# A nanobody against a BLUF domain-containing protein

Let's begin with a tyrosine. It sits on a strand of our target, a BLUF domain-containing protein, and offers a partner both an aromatic ring to lean on and a backbone to hydrogen-bond with. Our binder is a nanobody. Every structure and outcome here comes from computation, and none from a laboratory measurement.

The target sequence: MFLVRLIYTSQVTGEFSKDDIEQIISSAKENNRRAGITGLLCFNRKYFLQVLEGTRTQVNALYHHILQDSRHTQVILLSYHEITQREFDQWHMAYVPEAGLRSEVCQRYSGSKEFNPLLMLGDSCLKLLLELRGAVPQATL

The starting nanobody: DVQLQASGGGSVQAGGSLRLSCVASQNIAFFVSVGWYRQVPGSQRERVALIFMGETDYAGSVEGRFTISRDNAKNSIYLQMNNLKPEDSAVYYCRATNAPDYWGQGTQVTVSS

Structure prediction before any mutation:
Amino acid sequence: MFLVRLIYTSQVTGEFSKDDIEQIISSAKENNRRAGITGLLCFNRKYFLQVLEGTRTQVNALYHHILQDSRHTQVILLSYHEITQREFDQWHMAYVPEAGLRSEVCQRYSGSKEFNPLLMLGDSCLKLLLELRGAVPQATL
Amino acid sequence: DVQLQASGGGSVQAGGSLRLSCVASQNIAFFVSVGWYRQVPGSQRERVALIFMGETDYAGSVEGRFTISRDNAKNSIYLQMNNLKPEDSAVYYCRATNAPDYWGQGTQVTVSS
Repeated sequence: MFLVRLIYTSQVTGEFSKDDIEQIISSAKENNRRAGITGLLCFNRKYFLQVLEGTRTQVNALYHHILQDSRHTQVILLSYHEITQREFDQWHMAYVPEAGLRSEVCQRYSGSKEFNPLLMLGDSCLKLLLELRGAVPQATL
Repeated sequence: DVQLQASGGGSVQAGGSLRLSCVASQNIAFFVSVGWYRQVPGSQRERVALIFMGETDYAGSVEGRFTISRDNAKNSIYLQMNNLKPEDSAVYYCRATNAPDYWGQGTQVTVSS
């Protein structure tokens, strides 16, 4: 079964409660493990940007659930490709919070210092995500 | 790898103050959340204070008395504990979360009447 990579952006609809956030992190990690999905979620107070890698069936099933999630709106698919290898294979889900979305990094991949995936090409979002994966804290071994 | 070193515990009389510190071996700006938990023997750890996306949250029993803060430049997380009560006596653990959870080794706080 071959691999796909899906990148989407969305807009945050409100402030997450602490319980919602812990549930999201815990559920995403376990669900992605079961489905063989790996990825990275970048976010600030306005936008989500997420990359998902896995089998066609499992990634599409997850994306359908993401579309139904009321904690964001205006979900836009930025790219969807068949891939020959994973690039985000270290985590079932890792995160880059706002502090990691510095203006100089954002400006490298768009004409803006602001993190706004809606103003970026899908390929630029991929390049941004590839750079940011190196900033995620990792366990040894 | 990520290591969290907690310190600042000790013994204090009721009404006193302590400041807990937690130093991370990696940049704490890239953790989704950071926080402090506490545990008394025979009980589960309970959340005391949390920072997520610039927002703070406190357990009801410590609200108004404890203040969590972070200093990303020093890779440090703090808990200022004021007006301490005997029921605040516990081992306090710092926590940082991204893909996995990372925990400090704990620091003992003992509040006497």

Numbering runs sequentially along each chain, with no antibody scheme. That tyrosine is the target's Tyr95, and its hydrophobic company in the site includes Ile21 and Ile25 on a helix, Phe43 on a strand and Pro137 in a loop. The nanobody brings all three binding loops, CDR1 to CDR3, to this surface, while its Tyr37, Arg47 and Arg95 engage the target's acidic Glu22. Each design makes substitutions in the binder and is compared with the current lead, initially the starting nanobody.

## 1. E55N, N98T and P100H

Together, E55N, N98T and P100H appear to compromise predicted binding severely. In the lead, CDR2's Glu55 forms a salt bridge with the target's Arg45. In CDR3, Asn98 packs against the target's Tyr95 and hydrogen-bonds to its backbone, while Pro100 only grazes the target's Lys29. The variant yields no reliable pose, and we cannot single out a culprit.

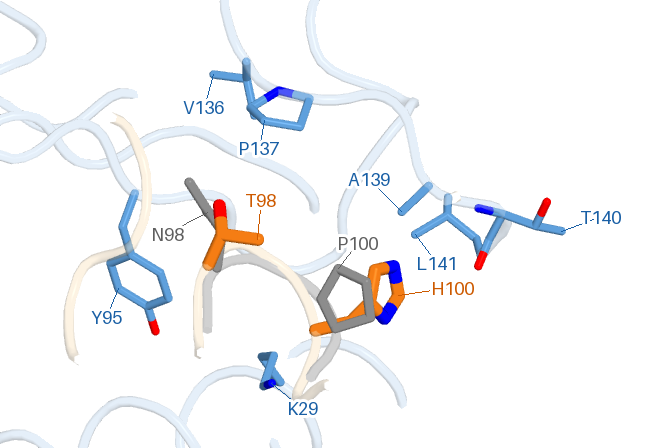
N98T and P100H near the target's Lys29, Tyr95 and Pro137, with old side chains gray, new ones orange and target residues blue. Throughout, dashed lines are the polar contacts of just the one model drawn; the discussion ignores those that don't recur across predictions.

## 2. N98S

The binder is altered by N98S alone, and its modelled grip loosens drastically. No dependable pose remains. Serine is polar too, but shorter, so it plausibly cannot reproduce asparagine's combination of packing and backbone hydrogen bonding at the target's Tyr95.

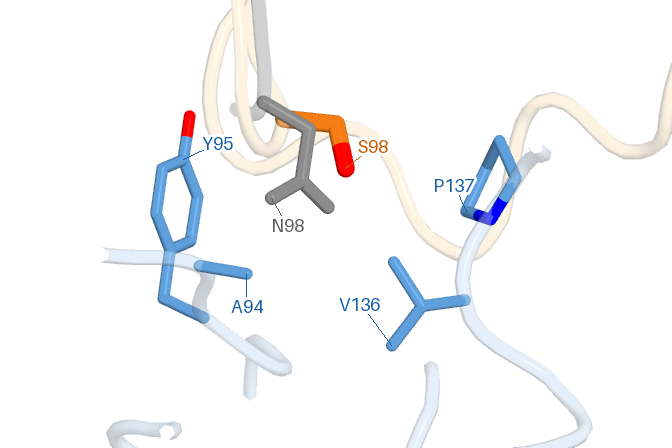
N98S beside the target's Ala94, Tyr95 and Pro137.

## 3. T97W

Variant T97W, set against the target, shows a large loss in predicted affinity. CDR3's Thr97 rests on the target's Ile25, whereas with tryptophan the complex cannot be placed with confidence. The double ring may be too big for the space beside this helix.

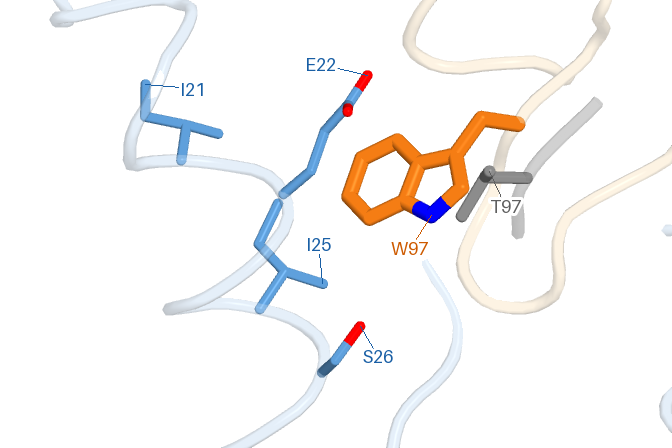
T97W beside the target's Ile21, Glu22 and Ile25.

## 4. F30W, V32I and N98V

The combination F30W, V32I and N98V appears to weaken computed binding sharply, leaving no trustworthy pose. In the lead's CDR1, Phe30 covers the target's Val96, Gly100, Ala135 and Pro137, and Val32 meets its Ile25, Phe43 and Tyr95. Both grow here, while valine at binder position 98 removes the side chain's hydrogen bond. That last change might suffice, but it isn't isolated.

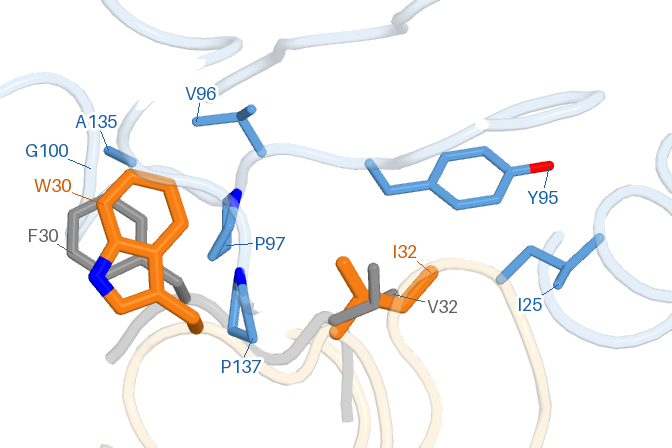
F30W and V32I among the target's Ile25, Tyr95, Val96 and Pro137.

## 5. F30L

With F30L, the binder's predicted grip tightens. Leucine gives up the target's Val96, Gly100 and Ala135, keeps its Pro137 and picks up its Ala99. The binder's Asn98 now reaches that proline too. A smaller hydrophobic side chain may let both loops settle more comfortably. This becomes the current lead.

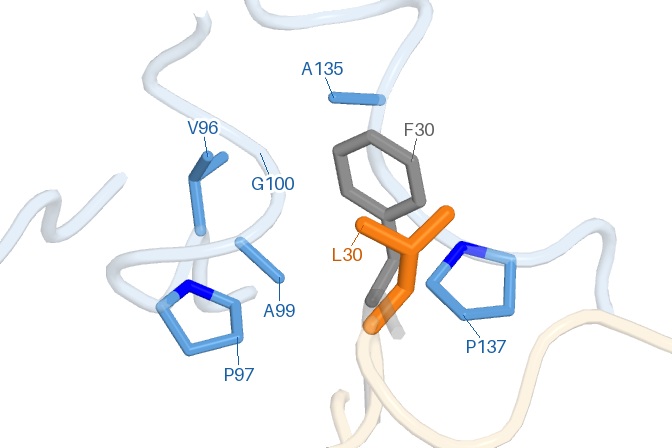
F30L near the target's Val96, Ala99, Ala135 and Pro137.

## 6. N98P

Variant N98P brings a steep loss in expected affinity, with no credible pose. The lead's Asn98 hydrogen-bonds to the backbone of the target's Tyr95, packs against that residue and Pro137, and uses its own backbone to bond with the target's Lys29. Proline has no hydrogen-bond donor and constrains the loop, and either could matter.

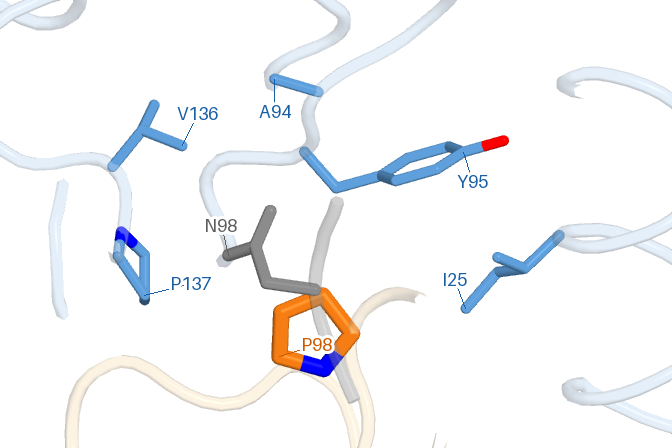
N98P beside the target's Tyr95, Val136 and Pro137.

## 7. L30F, V32L and D57M

L30F, V32L and D57M together appear to undermine modelled binding badly. The restored phenylalanine trades the target's Ala99 for Gly100 and Ala135. Leucine touches the same target residues as valine did, and in CDR2 methionine replaces aspartate against the target's Lys18. Undoing F30L probably contributes, but the contacts don't explain so large a drop.

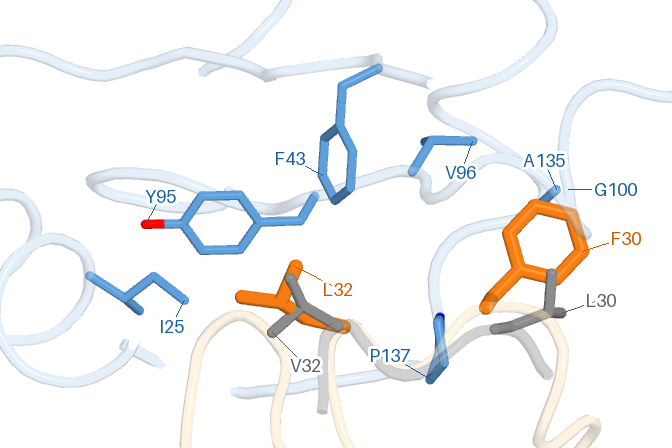
L30F and V32L among the target's Ile25, Phe43, Tyr95 and Pro137.

## 8. A29L, S33F and T97F

The binder takes on A29L, S33F and T97F, and its computed grip strengthens. All three sites previously made little or no contact. Now CDR1's Leu29 packs against the target's Ala99, and Phe33 against its Ile21, Glu22 and Ile25. The binder's Phe97, slimmer than the earlier tryptophan, spans the target's Ile25 and Tyr95.

The binder's Arg47 also gains a salt bridge to the target's Asp20, although a contact with the target's Lys18 and backbone hydrogen bonds to its Lys29 disappear. Covering hydrophobic surface likely outweighs those losses. The substitutions share the credit, and all three go forward in the current lead.

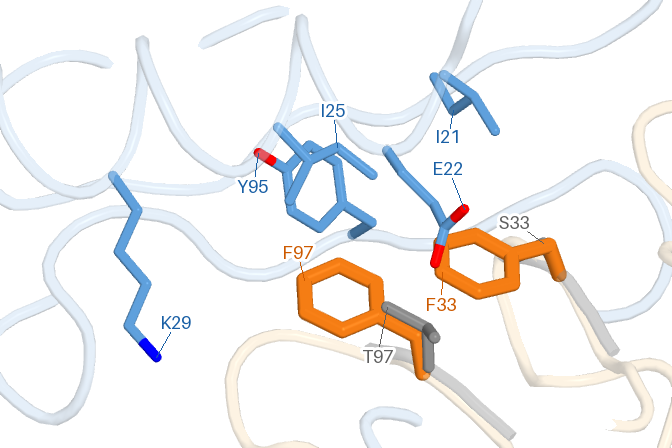
S33F and T97F against the target's Ile21, Glu22, Ile25 and Tyr95.

## 9. F33L, Y58I and F97L

Variant F33L, Y58I, F97L registers a loss in predicted affinity. The binder's Leu33 retains only the target's Glu22, and Leu97 exchanges the target's Tyr95 for Glu22. CDR2 position 58 makes no lasting contact either way. Despite gains elsewhere, the binder's Arg47 loses its salt bridges to the target's Asp20 and Glu22. The rings seem to fill this space better than leucines.

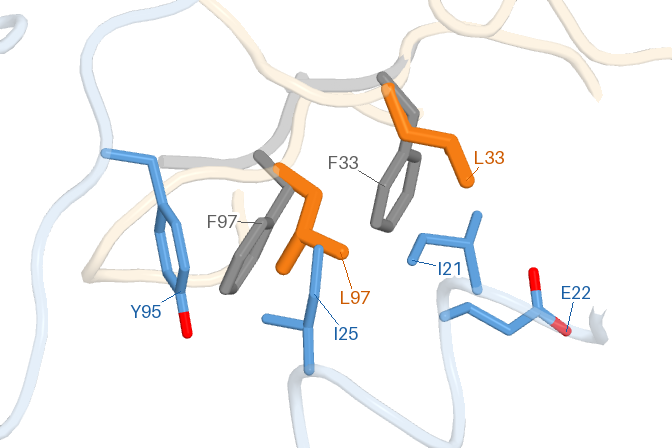
F33L and F97L beside the target's Ile21, Glu22, Ile25 and Tyr95.

## 10. L29M, L30I and F31V

L29M, L30I and F31V appear to damage predicted binding heavily. The binder's Met29 hardly reaches the target's Ala99, and Ile30 shifts to its Ala135. Binder positions 30 and 31 both leave the target's Pro137, as do Val2, Gln26 and Asn98. Everything stays hydrophobic, so shape probably matters to this cluster around the proline.

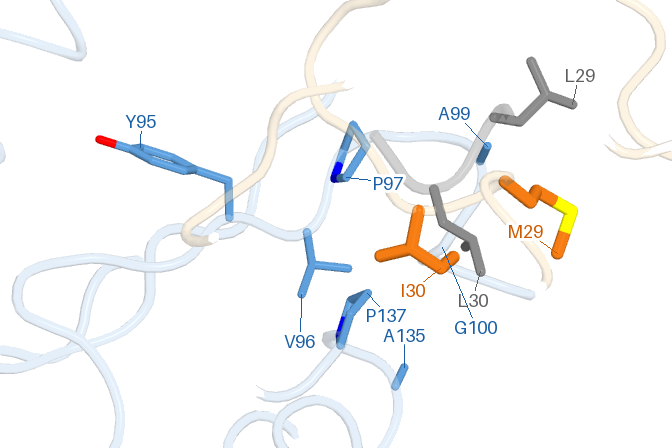
L30I and L29M near the target's Ala99, Ala135 and Pro137.

## 11. F52E

The binder receives F52E, and its expected grip slackens greatly. CDR2's Phe52 lies against the target's Phe16, Ser17 and Ile21. Glutamate abandons that packing and sits close to the target's Asp19, and the whole pose shifts. Losing the ring and bringing like charges together probably both hurt.

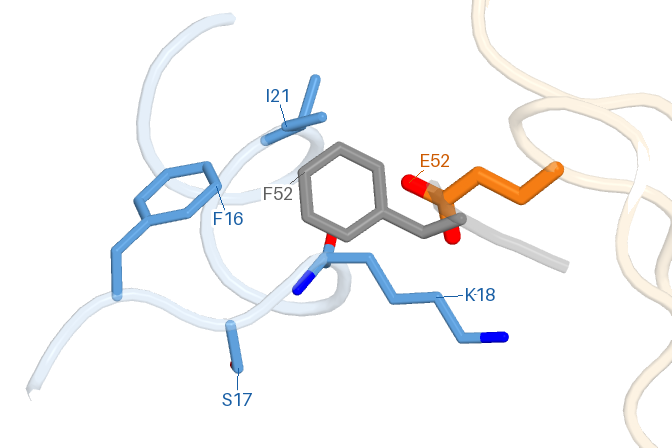
F52E beside the target's Phe16, Ser17 and Ile21.

## 12. L30Y

Variant L30Y shows a decline in computed affinity. Tyrosine keeps the target's Pro137 and swaps its Ala99 for Val96, Gly100 and Ala135, recreating the starting phenylalanine's footprint. The binder's Gln26 slips off the proline, though other contacts form. A ring here touches more, yet leucine apparently fits better.

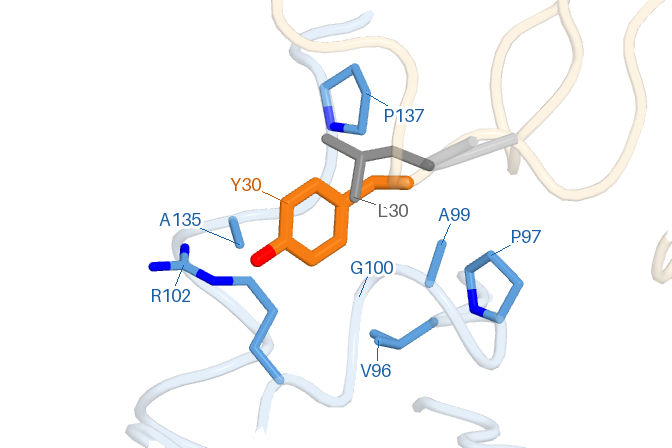
L30Y near the target's Val96, Gly100, Ala135 and Pro137.

## 13. V32L

V32L, now on its own, appears to reduce modelled binding. The lead's valine touches the target's Tyr95, and leucine adds its Ile25 and Phe43. Meanwhile, the binder's Phe33 loses the target's Glu22 and Ile25. Perhaps the longer side chain crowds its neighbours.

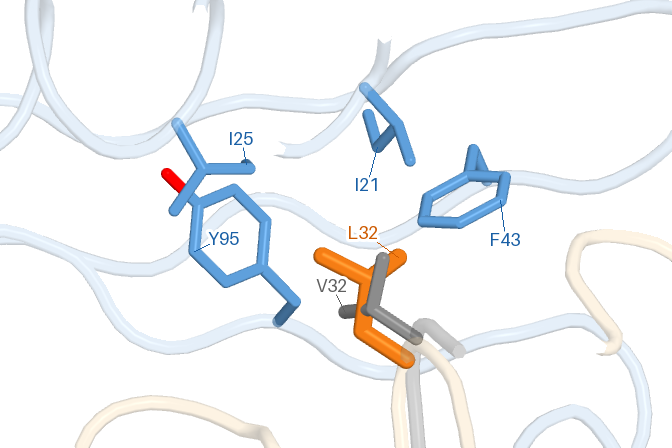
V32L among the target's Ile21, Ile25, Phe43 and Tyr95.

## 14. F52R

The binder is changed by F52R, and its predicted grip weakens dramatically, with no convincing pose. Arginine might seem suited to the target's nearby Asp19 and Asp20, but it replaces the ring resting on Phe16, Ser17 and Ile21. With both charges faring poorly, hydrophobic packing looks like this position's job.

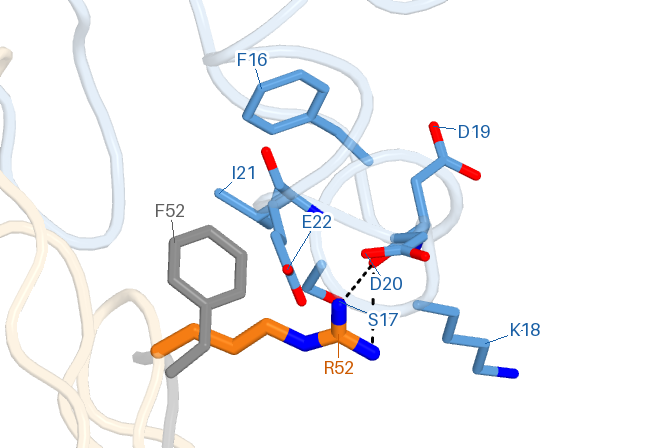
F52R near the target's Phe16, Asp19, Asp20 and Ile21.

## 15. Q26L, L30A and A99W

Variant Q26L, L30A, A99W suffers a major loss in expected affinity, and its pose is unresolved. In the lead, CDR1's Gln26 and Leu30 both touch the target's Pro137, while CDR3's Ala99 nestles against the target's Trp91 and Ala94. Alanine may leave a gap and tryptophan may clash, but we cannot separate the effects.

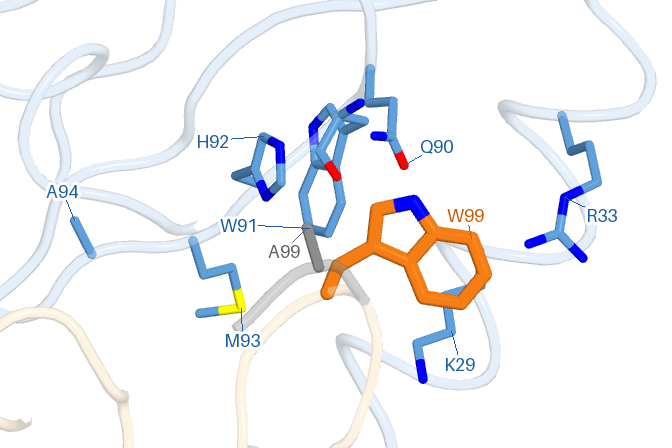
A99W near the target's Lys29, Trp91 and Ala94.

## 16. F31S

F31S appears to compromise computed binding. The binder's Phe31 packs against the target's Pro137, whereas serine merely brushes its Pro97. The binder's Val2, Gln26 and Leu30 also leave Pro137, and new contacts elsewhere don't compensate. Aromatic rings pack well on proline, and this one may organize the cluster.

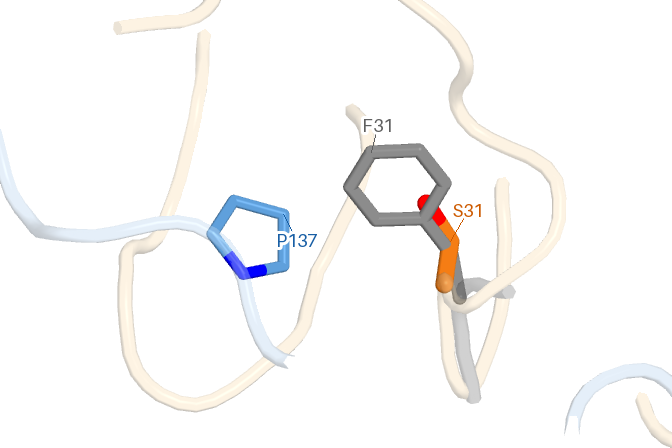
F31S beside the target's Pro137.

## 17. P100Y

The binder is altered by P100Y, and its modelled grip firms up. CDR3's proline scarcely reaches the target's Trp91, but tyrosine packs against it and hydrogen-bonds to the backbone of neighbouring Gln90. The binder's Val32 also gains the target's Ile21, and Phe97 gains its Lys29. A ring with a polar tip seems well suited to this loop, and the substitution is kept.

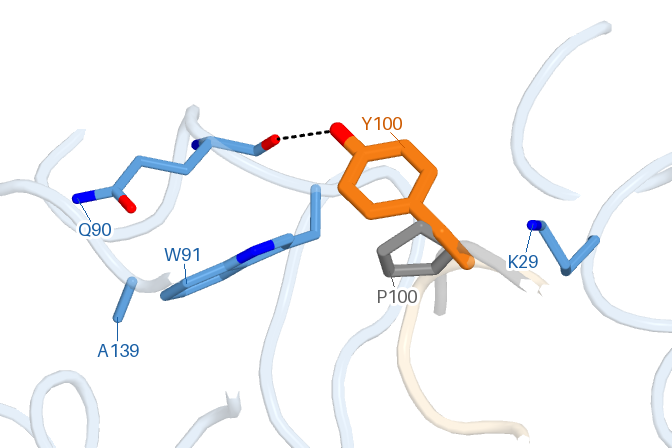
P100Y near the target's Lys29, Gln90 and Trp91.

## What this target wants

The best design overall carries A29L, F30L, S33F, T97F and P100Y. It is predicted to bind far better than the starting nanobody, through a confidently modelled interface.

Its sequence: DVQLQASGGGSVQAGGSLRLSCVASQNILLFVFVGWYRQVPGSQRERVALIFMGETDYAGSVEGRFTISRDNAKNSIYLQMNNLKPEDSAVYYCRAFNAYDYWGQGTQVTVSS

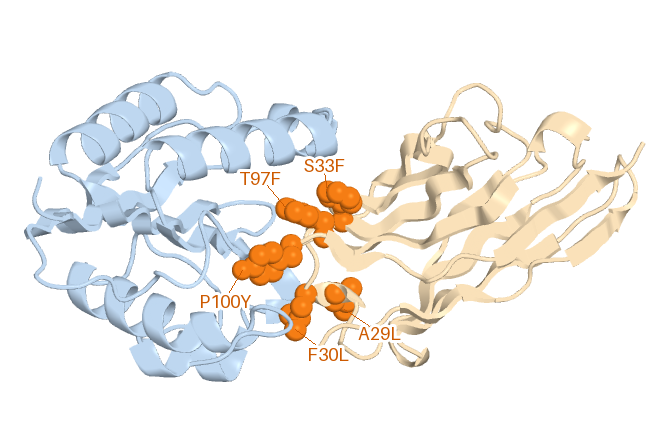
The final complex, with the target pale blue, the binder pale orange and side chains that differ from the start as orange spheres.

The predictions favor hydrophobic side chains of the right shape. In the binder, that means Leu30 and Phe31 around the target's Pro137, a compact Val32 by its Tyr95, and Phe52 over its Phe16 and Ile21. The binder's Phe33 and Phe97 cover the helix bearing Ile21 and Ile25, and Leu29 meets the target's Ala99, though these three are supported only as a group.

Among polar contacts, the predictions favor binder Asn98 and Tyr100, bonding to the target's backbone at Tyr95 and Gln90 respectively. The binder's Tyr37, Arg47 and Arg95 attend to the target's Glu22 from start to finish, but their importance is untested.

On the binder, the computed results argue against replacing Asn98, charging position 52, stripping the ring from position 31, or placing an aromatic at 30, leucine at 32 or tryptophan at 97. Extra contacts are favored only when the side chain making them also fits with its neighbours.